# Notes on a minibinder for an Actinomadura peptidoglycan-binding protein

Target, a peptidoglycan-binding protein from Actinomadura syzygii, possibly a single domain of it: MPWATPTLLKGSTGPRVKWLQDALVGLGYELDVAGAFGRDTKKGVLAFQKGHRDENGNKLAADGEYGHHSARALFIAHGGAPQHAI

Starting minibinder, 91 residues: SLDKKLKHFFPGDPEIKKLLKEAILEVLEKLERGSKEERKRYIEKALKDFRKKAEKKIEDKELRELGDEFLRMYLELNDLFIEREKEAASQ

Predicted structure:
């Protein structure tokens, strides 16, 4: 998955980071959407991981690093599970 | 809803949203009727067709890649939840 490959973490930059930041702001976290993964982005990812579970109901790794499992959980958090699209 | 996800993930990109919505809606009924093996084939065909259309209409390679991953994640998660509904109904 391009937006989670490689894992986004502190120091990461680019449009994939901006995409993550937009998603976190959309969930109510306070951070700049600048495309640079800094302290506030890490705090937002960590808070998200602590408050959400993966698609199988398992706890997310709460390490502040945005990987595949966090990406799926974030996708579900925005707009719910994709069963009946409308 | 699909519209809410598209608006959230692609807020300034109307063409990619149209292509994604078209691809998803076209395959969604087949996924609900298909066997596990058929659904895998339907998903891969939908991705292939989306890539062909996106390559013609979207110049931004990174945007095309994000669209491809959105479509795959949407369809694969939909498939997972179809399987869970079938398992729950058999209990």
């Amino acid at each position: 998955m391009p937006w989670a490959t490689p894992t986004l973490l502190k120091g990461s930059t680019g449009p994939r980071v901006k995409w993550l930041q937009d998603a976190l702001v959309g969930l109510g976290y306070e951070l700049d959407v600048a495309g640079a993964f800094g302290r506030d982005t890490k705090k937002g990812v960590l808070a998200f991981q602590k408050g959400h579970r993966d698609e199988n109901g398992n706890k997310l790794a709460a390490d502040g690093e945005y990987g595949h499992h966090s990406a799926r959980a974030l996708f579900i958090a925005h707009g719910g599970a994709p069963q009946h699209a409308i | 809803s699909l519209d809410k996800k598209l608006k959230h993930f692609f807020p300034g990109d109307p063409e990619i949203k149209k292509l994604l919505k078209e691809a998803i809606l076209e395959v969604l009924e087949k996924l609900e009727r298909g066997s596990k093996e058929e659904r895998k084939r339907y998903i891969e065909k939908a991705l292939k067709d989306f890539r062909k259309k996106a390559e013609k209409k979207i110049e931004d390679k990174e945007l095309r890649e994000l669209g491809d991953e959105f479509l795959r994640m949407y369809l694969e998660l939909n498939d997972l939840f179809i399987e869970r509904e079938k398992e729950a109904a058999s209990q």

The site includes the target's helical residues Trp19, Phe75, Ile76 and His78, the loop from Gly79 to Pro82, and another loop bearing Glu55 and Asn56. The binder meets it mainly with its first and fourth helices. All structures and binding changes here are computed predictions, not observations. Each candidate changes the incumbent, the best design so far, and is compared with it.

## Candidate 1

With serine 1 to asparagine and lysine 5 to isoleucine, predicted binding is essentially unaffected. The binder's N-terminal residue loses its backbone hydrogen bond to target Gly79. In helix 1, Ile5 still touches target Phe75 but cannot make lysine's hydrogen bonds to the target backbone, which therefore seem dispensable. The incumbent stays.

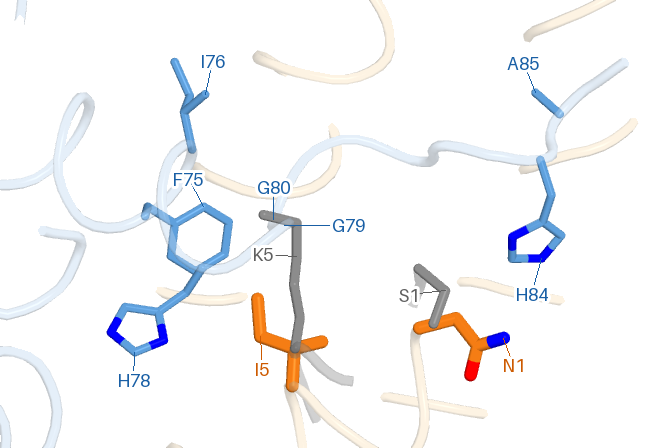
Changes to Asn1 and Ile5 near target Phe75, His78 and Gly79, with old side chains gray, new ones orange and target residues blue. Here and below, any dashes link polar atoms that lie close in one sampled model; the text counts only contacts that most of the models share.

## Candidate 2

Phenylalanine 9 to histidine and leucine 28 to phenylalanine, against the incumbent: predicted advantage to the incumbent. Binder Phe9, in helix 1, lies against target Trp19, Phe75 and His78, while Leu28, in helix 2, only grazes the target. The candidate cannot be placed reliably. A polar ring may suit this aromatic patch poorly, though either change could be responsible.

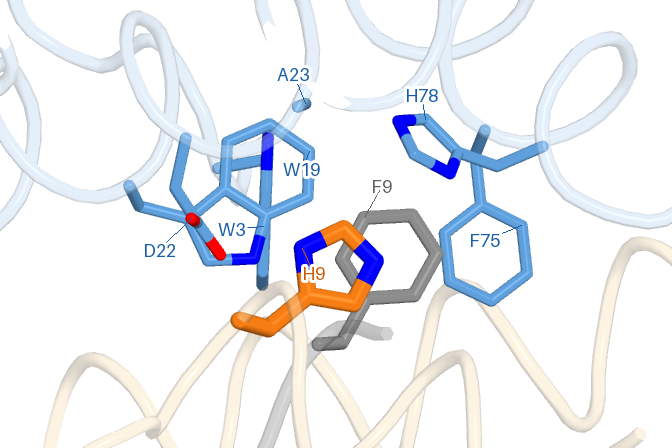
Phenylalanine 9 to histidine, beside target Trp19, Phe75 and His78.

## Candidate 3

The candidate with lysine 5 to methionine and glutamate 59 to lysine is classed as enhancing predicted affinity. Binder Met5 trades lysine's hydrogen bonds for close contact with target Phe75, His78 and Gly80, a plausible fit for a flexible, nonpolar chain. Loop position 59 has no persistent target contact either way, but its contribution cannot be separated. Both changes carry forward.

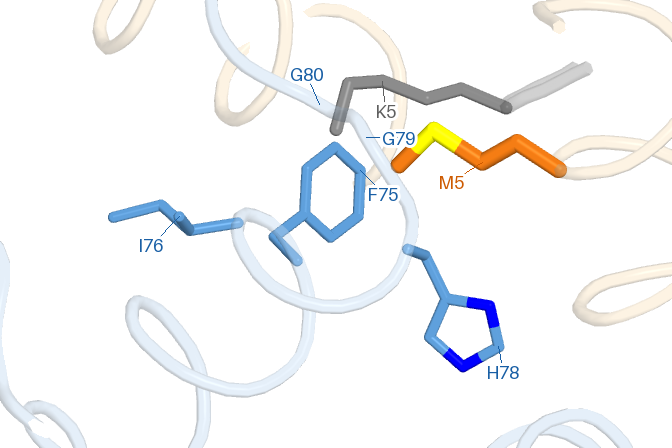
Lysine 5 to methionine, beside target Phe75, His78 and Gly80.

## Candidate 4

Under leucine 77 to tyrosine, predicted binding is much worse. Binder Leu77, in helix 4, nestles against target Arg72, Phe75 and Ile76. With tyrosine, no dependable binding arrangement emerges, suggesting too little room for a large ring with a polar tip. The change is dropped.

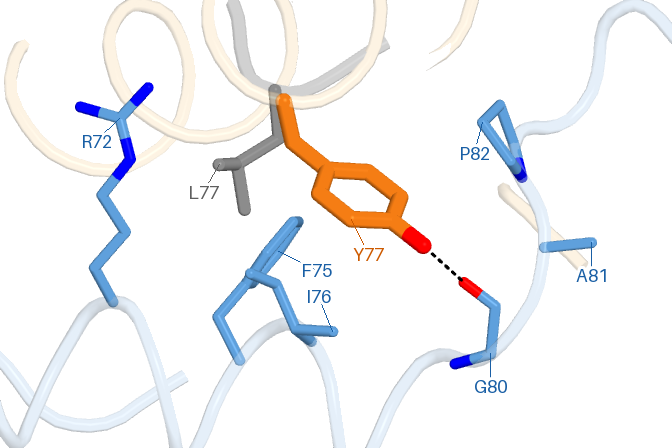
Leucine 77 to tyrosine, beside target Arg72, Phe75 and Ile76.

## Candidate 5

Phenylalanine 70 to leucine with asparagine 78 to arginine loses to the incumbent in predicted binding. Both helix 4 positions keep their target partners: Trp19 and Phe75 for Leu70, and Pro82 for Arg78. However, binder Met5 loses target His78 and Gly80, and binder Phe9 loses target Ala23. Either change may be shifting how helix 1 sits.

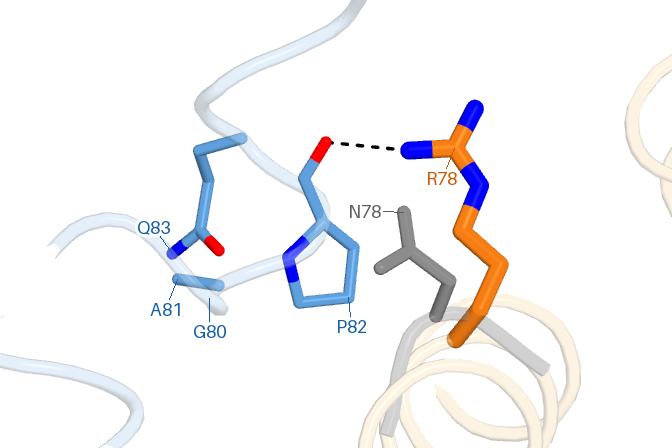
Asparagine 78 to arginine, beside target Gly80 and Pro82.

## Candidate 6

Phenylalanine 9 to isoleucine is classed as reducing predicted affinity. Binder Phe9 contacts target Trp19, Ala23, Phe75 and His78, and its backbone hydrogen-bonds to Trp19. Ile9 only brushes this patch and loses that bond. Hydrophobicity alone appears insufficient; phenylalanine's broad ring probably matters too. The incumbent stays.

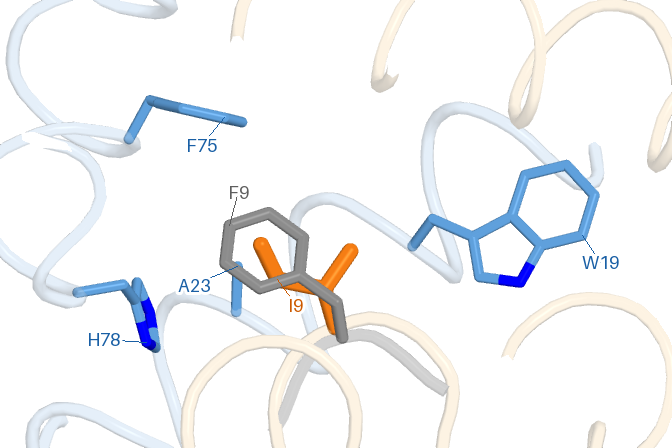
Phenylalanine 9 to isoleucine, among target Trp19, Ala23, Phe75 and His78.

## Candidate 7

With phenylalanine 81 to leucine, modelled binding is far worse. Binder Phe81, late in helix 4, covers target Ile76, Ala81 and Pro82. The leucine version has no reliable placement, perhaps because the smaller side chain cannot span this nonpolar surface. Phe81 is retained.

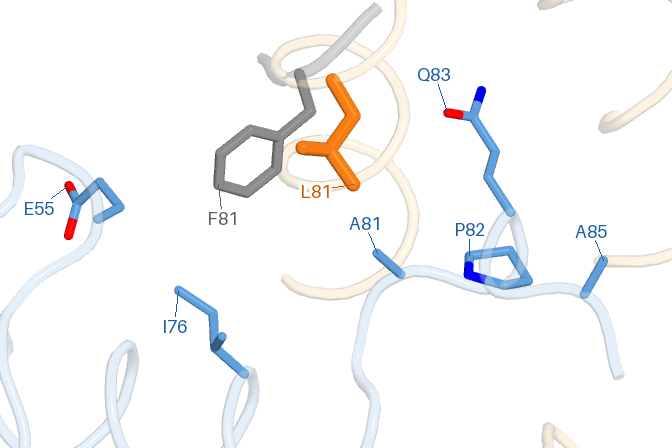
Phenylalanine 81 to leucine, beside target Ile76, Ala81 and Pro82.

## Candidate 8

Proline 11 to glutamate and glutamate 69 to histidine, against the incumbent: a large predicted advantage to the incumbent. Binder Pro11, in a loop, touches target Asp22, and Glu69, in helix 4, forms a salt bridge with target Arg16. The candidate's position is uncertain. Placing one acid beside another and removing arginine's charged partner are both plausible costs.

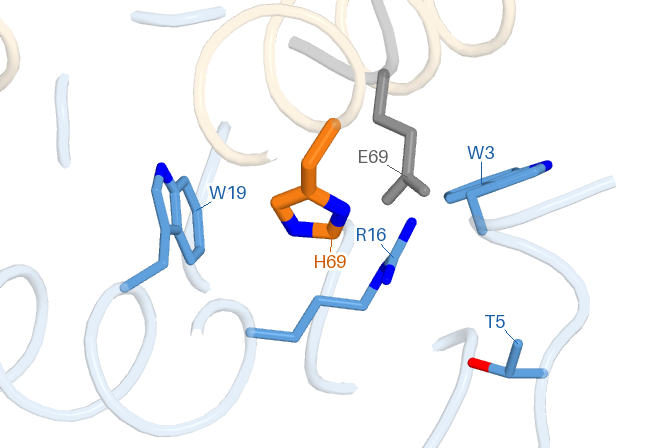
Glutamate 69 to histidine, near target Arg16 and Trp19.

## Candidate 9

The pairing of histidine 8 to arginine and leucine 80 to lysine is classed as affinity-reducing in the prediction. In helix 1, Arg8 still touches target Gly26 and His78 but loses histidine's hydrogen bond to His78. Nearby binder residues Phe9, Phe10 and Pro11 also shed contacts. Lys80, in helix 4, stays against target Glu55 without forming a salt bridge. Neither change is kept.

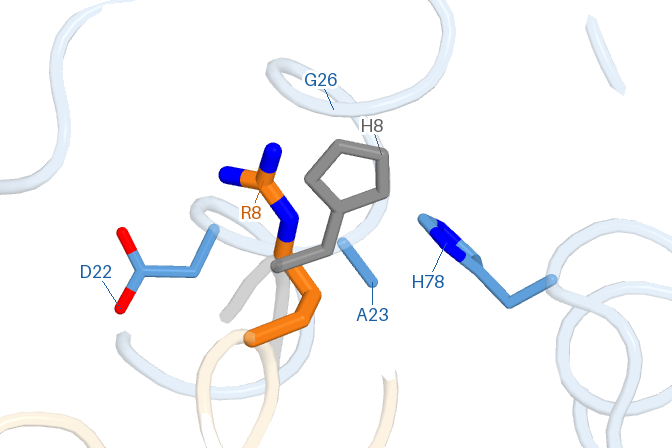
Histidine 8 to arginine, beside target Gly26 and His78.

## Candidate 10

Under arginine 84 to lysine, binding is predicted to be worse. Binder Arg84, toward the end of helix 4, hydrogen-bonds to target Asn56 and the backbone of Glu55. Lysine keeps only the Asn56 bond. Since the charge is unchanged, arginine's forked guanidinium group is the likely advantage, and it stays.

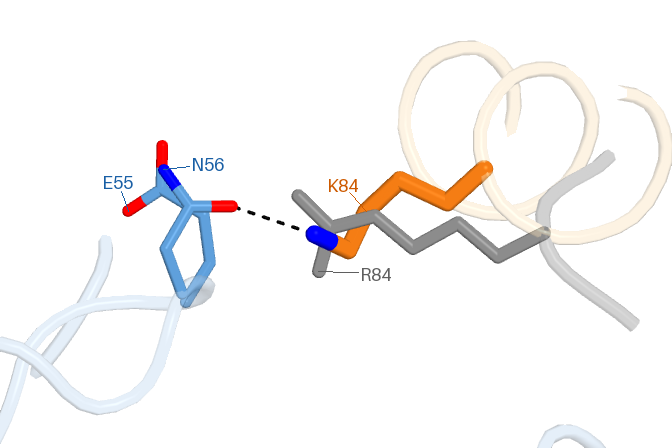
Arginine 84 to lysine, beside target Glu55 and Asn56.

## Candidate 11

Tyrosine 74 to methionine, against the incumbent: predicted advantage to the candidate. This helix 4 position touches target Phe75 and Gly80 both before and after, while some contacts elsewhere disappear, so contacts do not explain the gain. A flexible chain without a hydroxyl may simply settle more easily here. Met74 joins the incumbent.

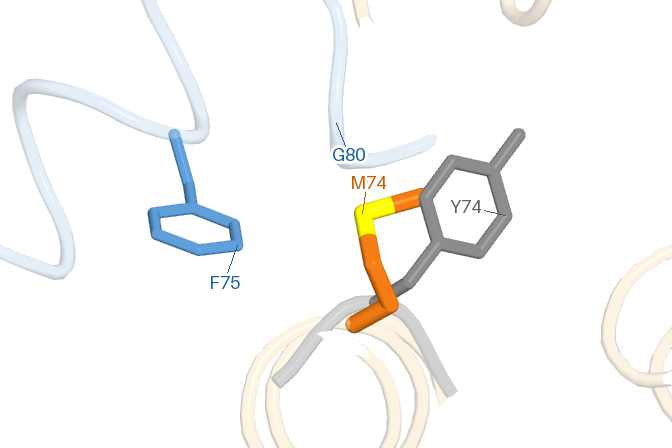
Tyrosine 74 to methionine, beside target Phe75 and Gly80.

## Candidate 12

The candidate with glutamate 69 to asparagine and methionine 73 to phenylalanine is classed as strongly reducing predicted affinity. Binder Glu69 hydrogen-bonds to target Thr5 and pairs with Arg16, while Met73, a turn along helix 4, rests on target Arg72 and Phe75. No trustworthy arrangement is found. Lost charge or added bulk could each contribute, and both changes are dropped.

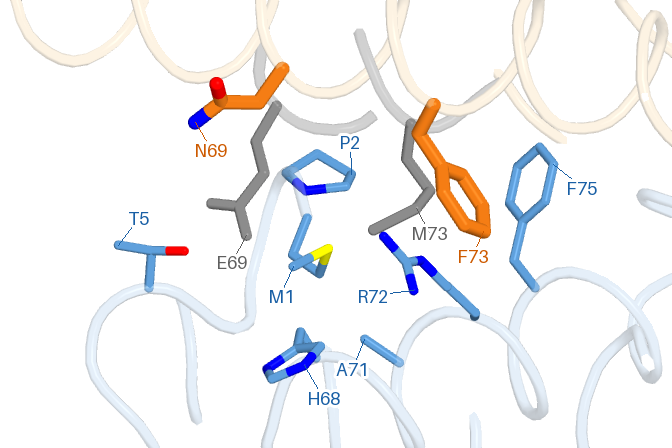
Changes to Asn69 and Phe73, near target Thr5, Arg72 and Phe75.

## Candidate 13

With methionine 5 to valine and histidine 8 to arginine, predicted binding is much worse. The shorter Val5 touches target Gly79 and Gly80 but no longer reaches Phe75 or His78. Binder Arg8 again lacks the hydrogen bond to target His78, and binder Phe9, Phe10 and Pro11 again lose contacts. Helix 1 appears to loosen, and the incumbent stays.

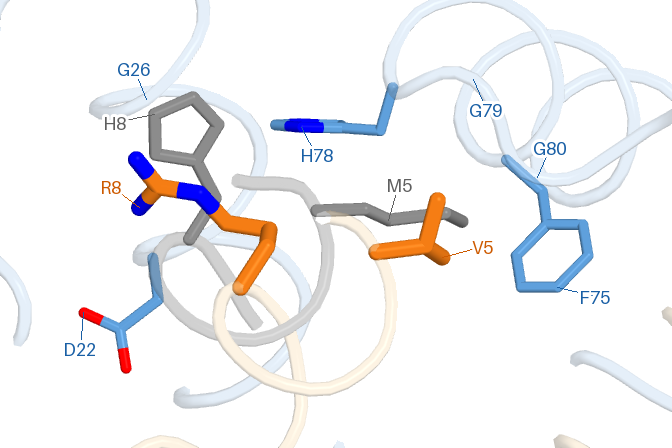
Changes to Val5 and Arg8, near target Gly26, Phe75, His78 and Gly80.

## Candidate 14

Leucine 80 to glutamate with phenylalanine 81 to proline falls far behind the incumbent in predicted binding. The model cannot place it with confidence. Binder Glu80 would put an acid beside target Glu55. Pro81 would remove the ring covering target Ile76 and Ala81 and could distort helix 4. These effects cannot be separated.

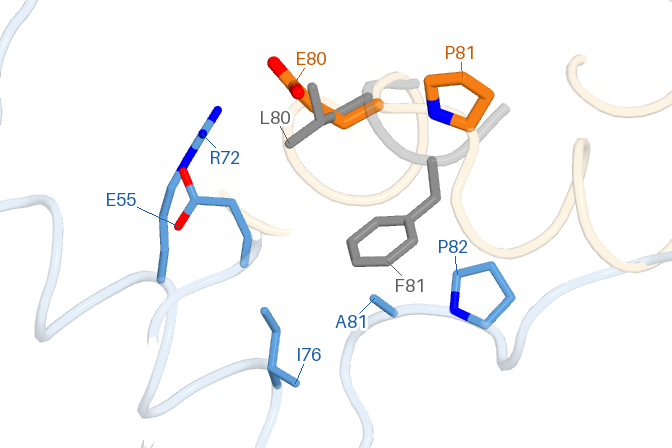
Changes to Glu80 and Pro81, laid onto the earlier design's pose, near target Glu55, Ile76 and Ala81.

## Candidate 15

The combination of proline 11 to serine and leucine 66 to lysine is classed as lowering predicted affinity. Binder Ser11 lets go of target Asp22. In helix 4, Leu66 touches target Pro15, Arg16 and Trp19, whereas Lys66 keeps only Trp19, possibly repelled by Arg16. Binder His8 and Phe9 also lose their hydrogen bonds to the target. Neither change is kept.

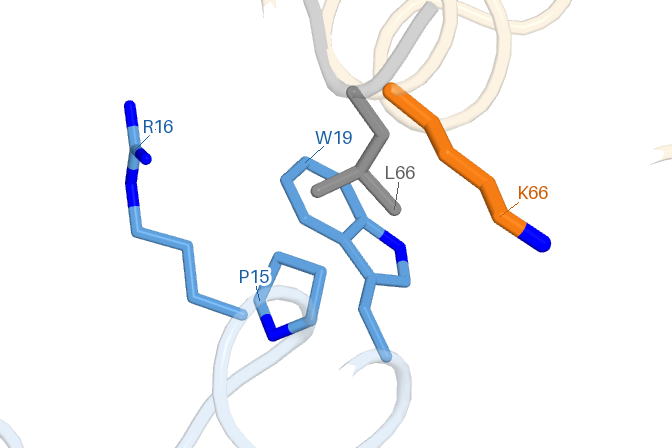
Leucine 66 to lysine, beside target Pro15, Arg16 and Trp19.

## Candidate 16

Under methionine 73 to phenylalanine alone, predicted binding is far worse. The binder again has no reliable placement, suggesting that a rigid ring cannot fit where methionine bends against target Arg72 and Phe75. This change could account for candidate 12 by itself, leaving the effect of Asn69 unknown. Met73 stays.

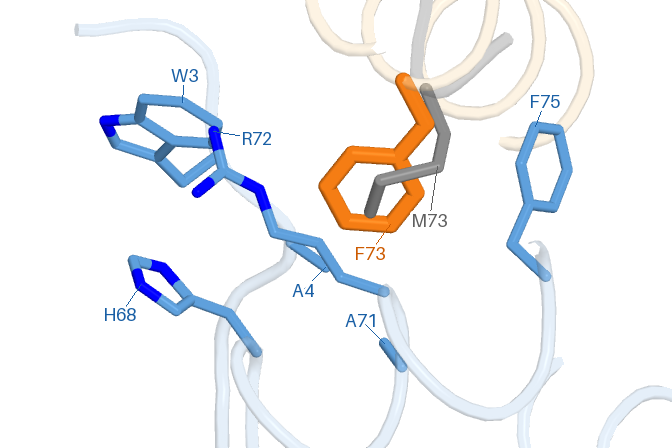
Methionine 73 to phenylalanine, beside target Ala71, Arg72 and Phe75.

## Candidate 17

Histidine 8 to asparagine and glutamate 62 to aspartate, against the incumbent: predicted advantage to the candidate. Binder Asn8 touches target Gly26 and His78 and, unlike arginine, preserves the hydrogen bond to His78. Asp62, early in helix 4, still touches target Pro15. The unchanged contacts neither explain the gain nor assign it to one change. Both carry forward.

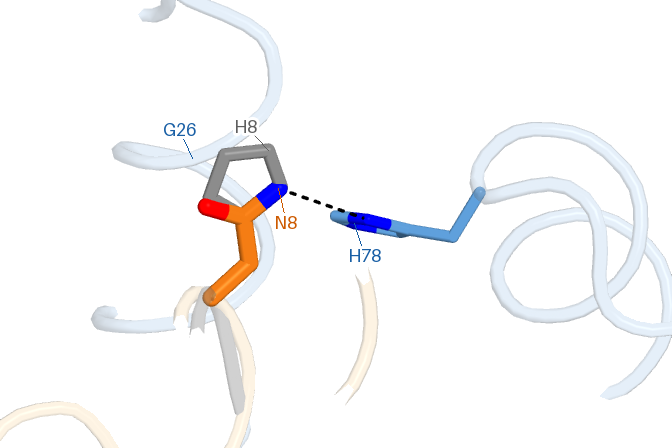
Histidine 8 to asparagine, beside target Gly26 and His78.

## Candidate 18

The candidate with leucine 80 to methionine and serine 90 to alanine is classed as roughly neutral for predicted affinity. Binder Met80 rests against target Glu55 as leucine does, and position 90, near the C-terminus, stays clear of the target. Either nonpolar chain seems acceptable at 80. The incumbent stays.

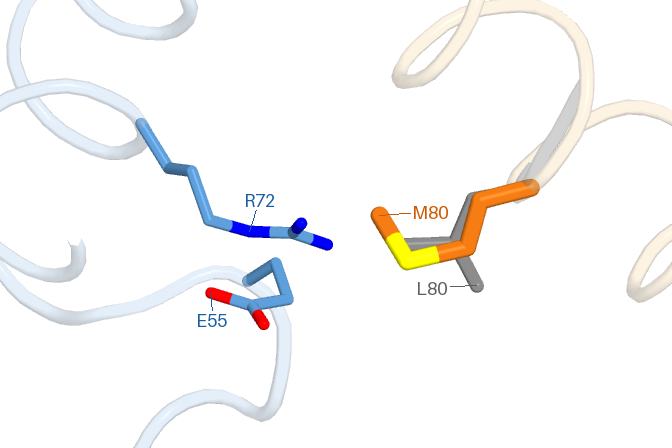
Leucine 80 to methionine, near target Glu55 and Arg72.

## Final design

Candidate 17 is the best overall: SLDKMLKNFFPGDPEIKKLLKEAILEVLEKLERGSKEERKRYIEKALKDFRKKAEKKIKDKDLRELGDEFLRMMLELNDLFIEREKEAASQ

It carries Met5, Asn8, Lys59, Asp62 and Met74. Its interface is modelled with confidence, and its predicted binding is far better than the starting design's.

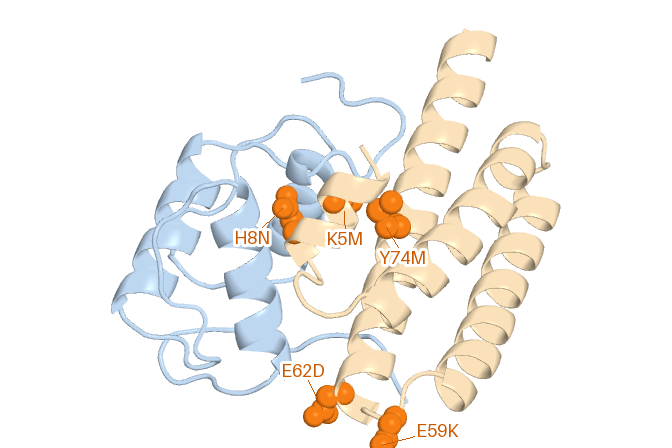
The final complex, with the target pale blue, the binder pale orange and side chains that differ from the start as orange spheres.

## What the target wants

The predictions favor close nonpolar coverage of the target around Trp19, Phe75 and Ile76. Single changes support phenylalanine at binder positions 9 and 81, leucine at 77, and methionine at 73 and 74. They argue against shrinking either phenylalanine, or putting aromatic rings at 73 or 77. At the polar edge, they favor binder Arg84 over lysine for hydrogen bonding to the target's Glu55–Asn56 loop.

Paired changes give less certain guidance. They favor binder Met5 reaching target Phe75, a compact polar residue at 8 bonding to target His78, and Glu69 pairing with target Arg16. They also support keeping binder Pro11, Leu66 and Phe70, with leucine or methionine at 80. The predictions caution against arginine at 8, proline at 81, and charges placed beside like charges on the target.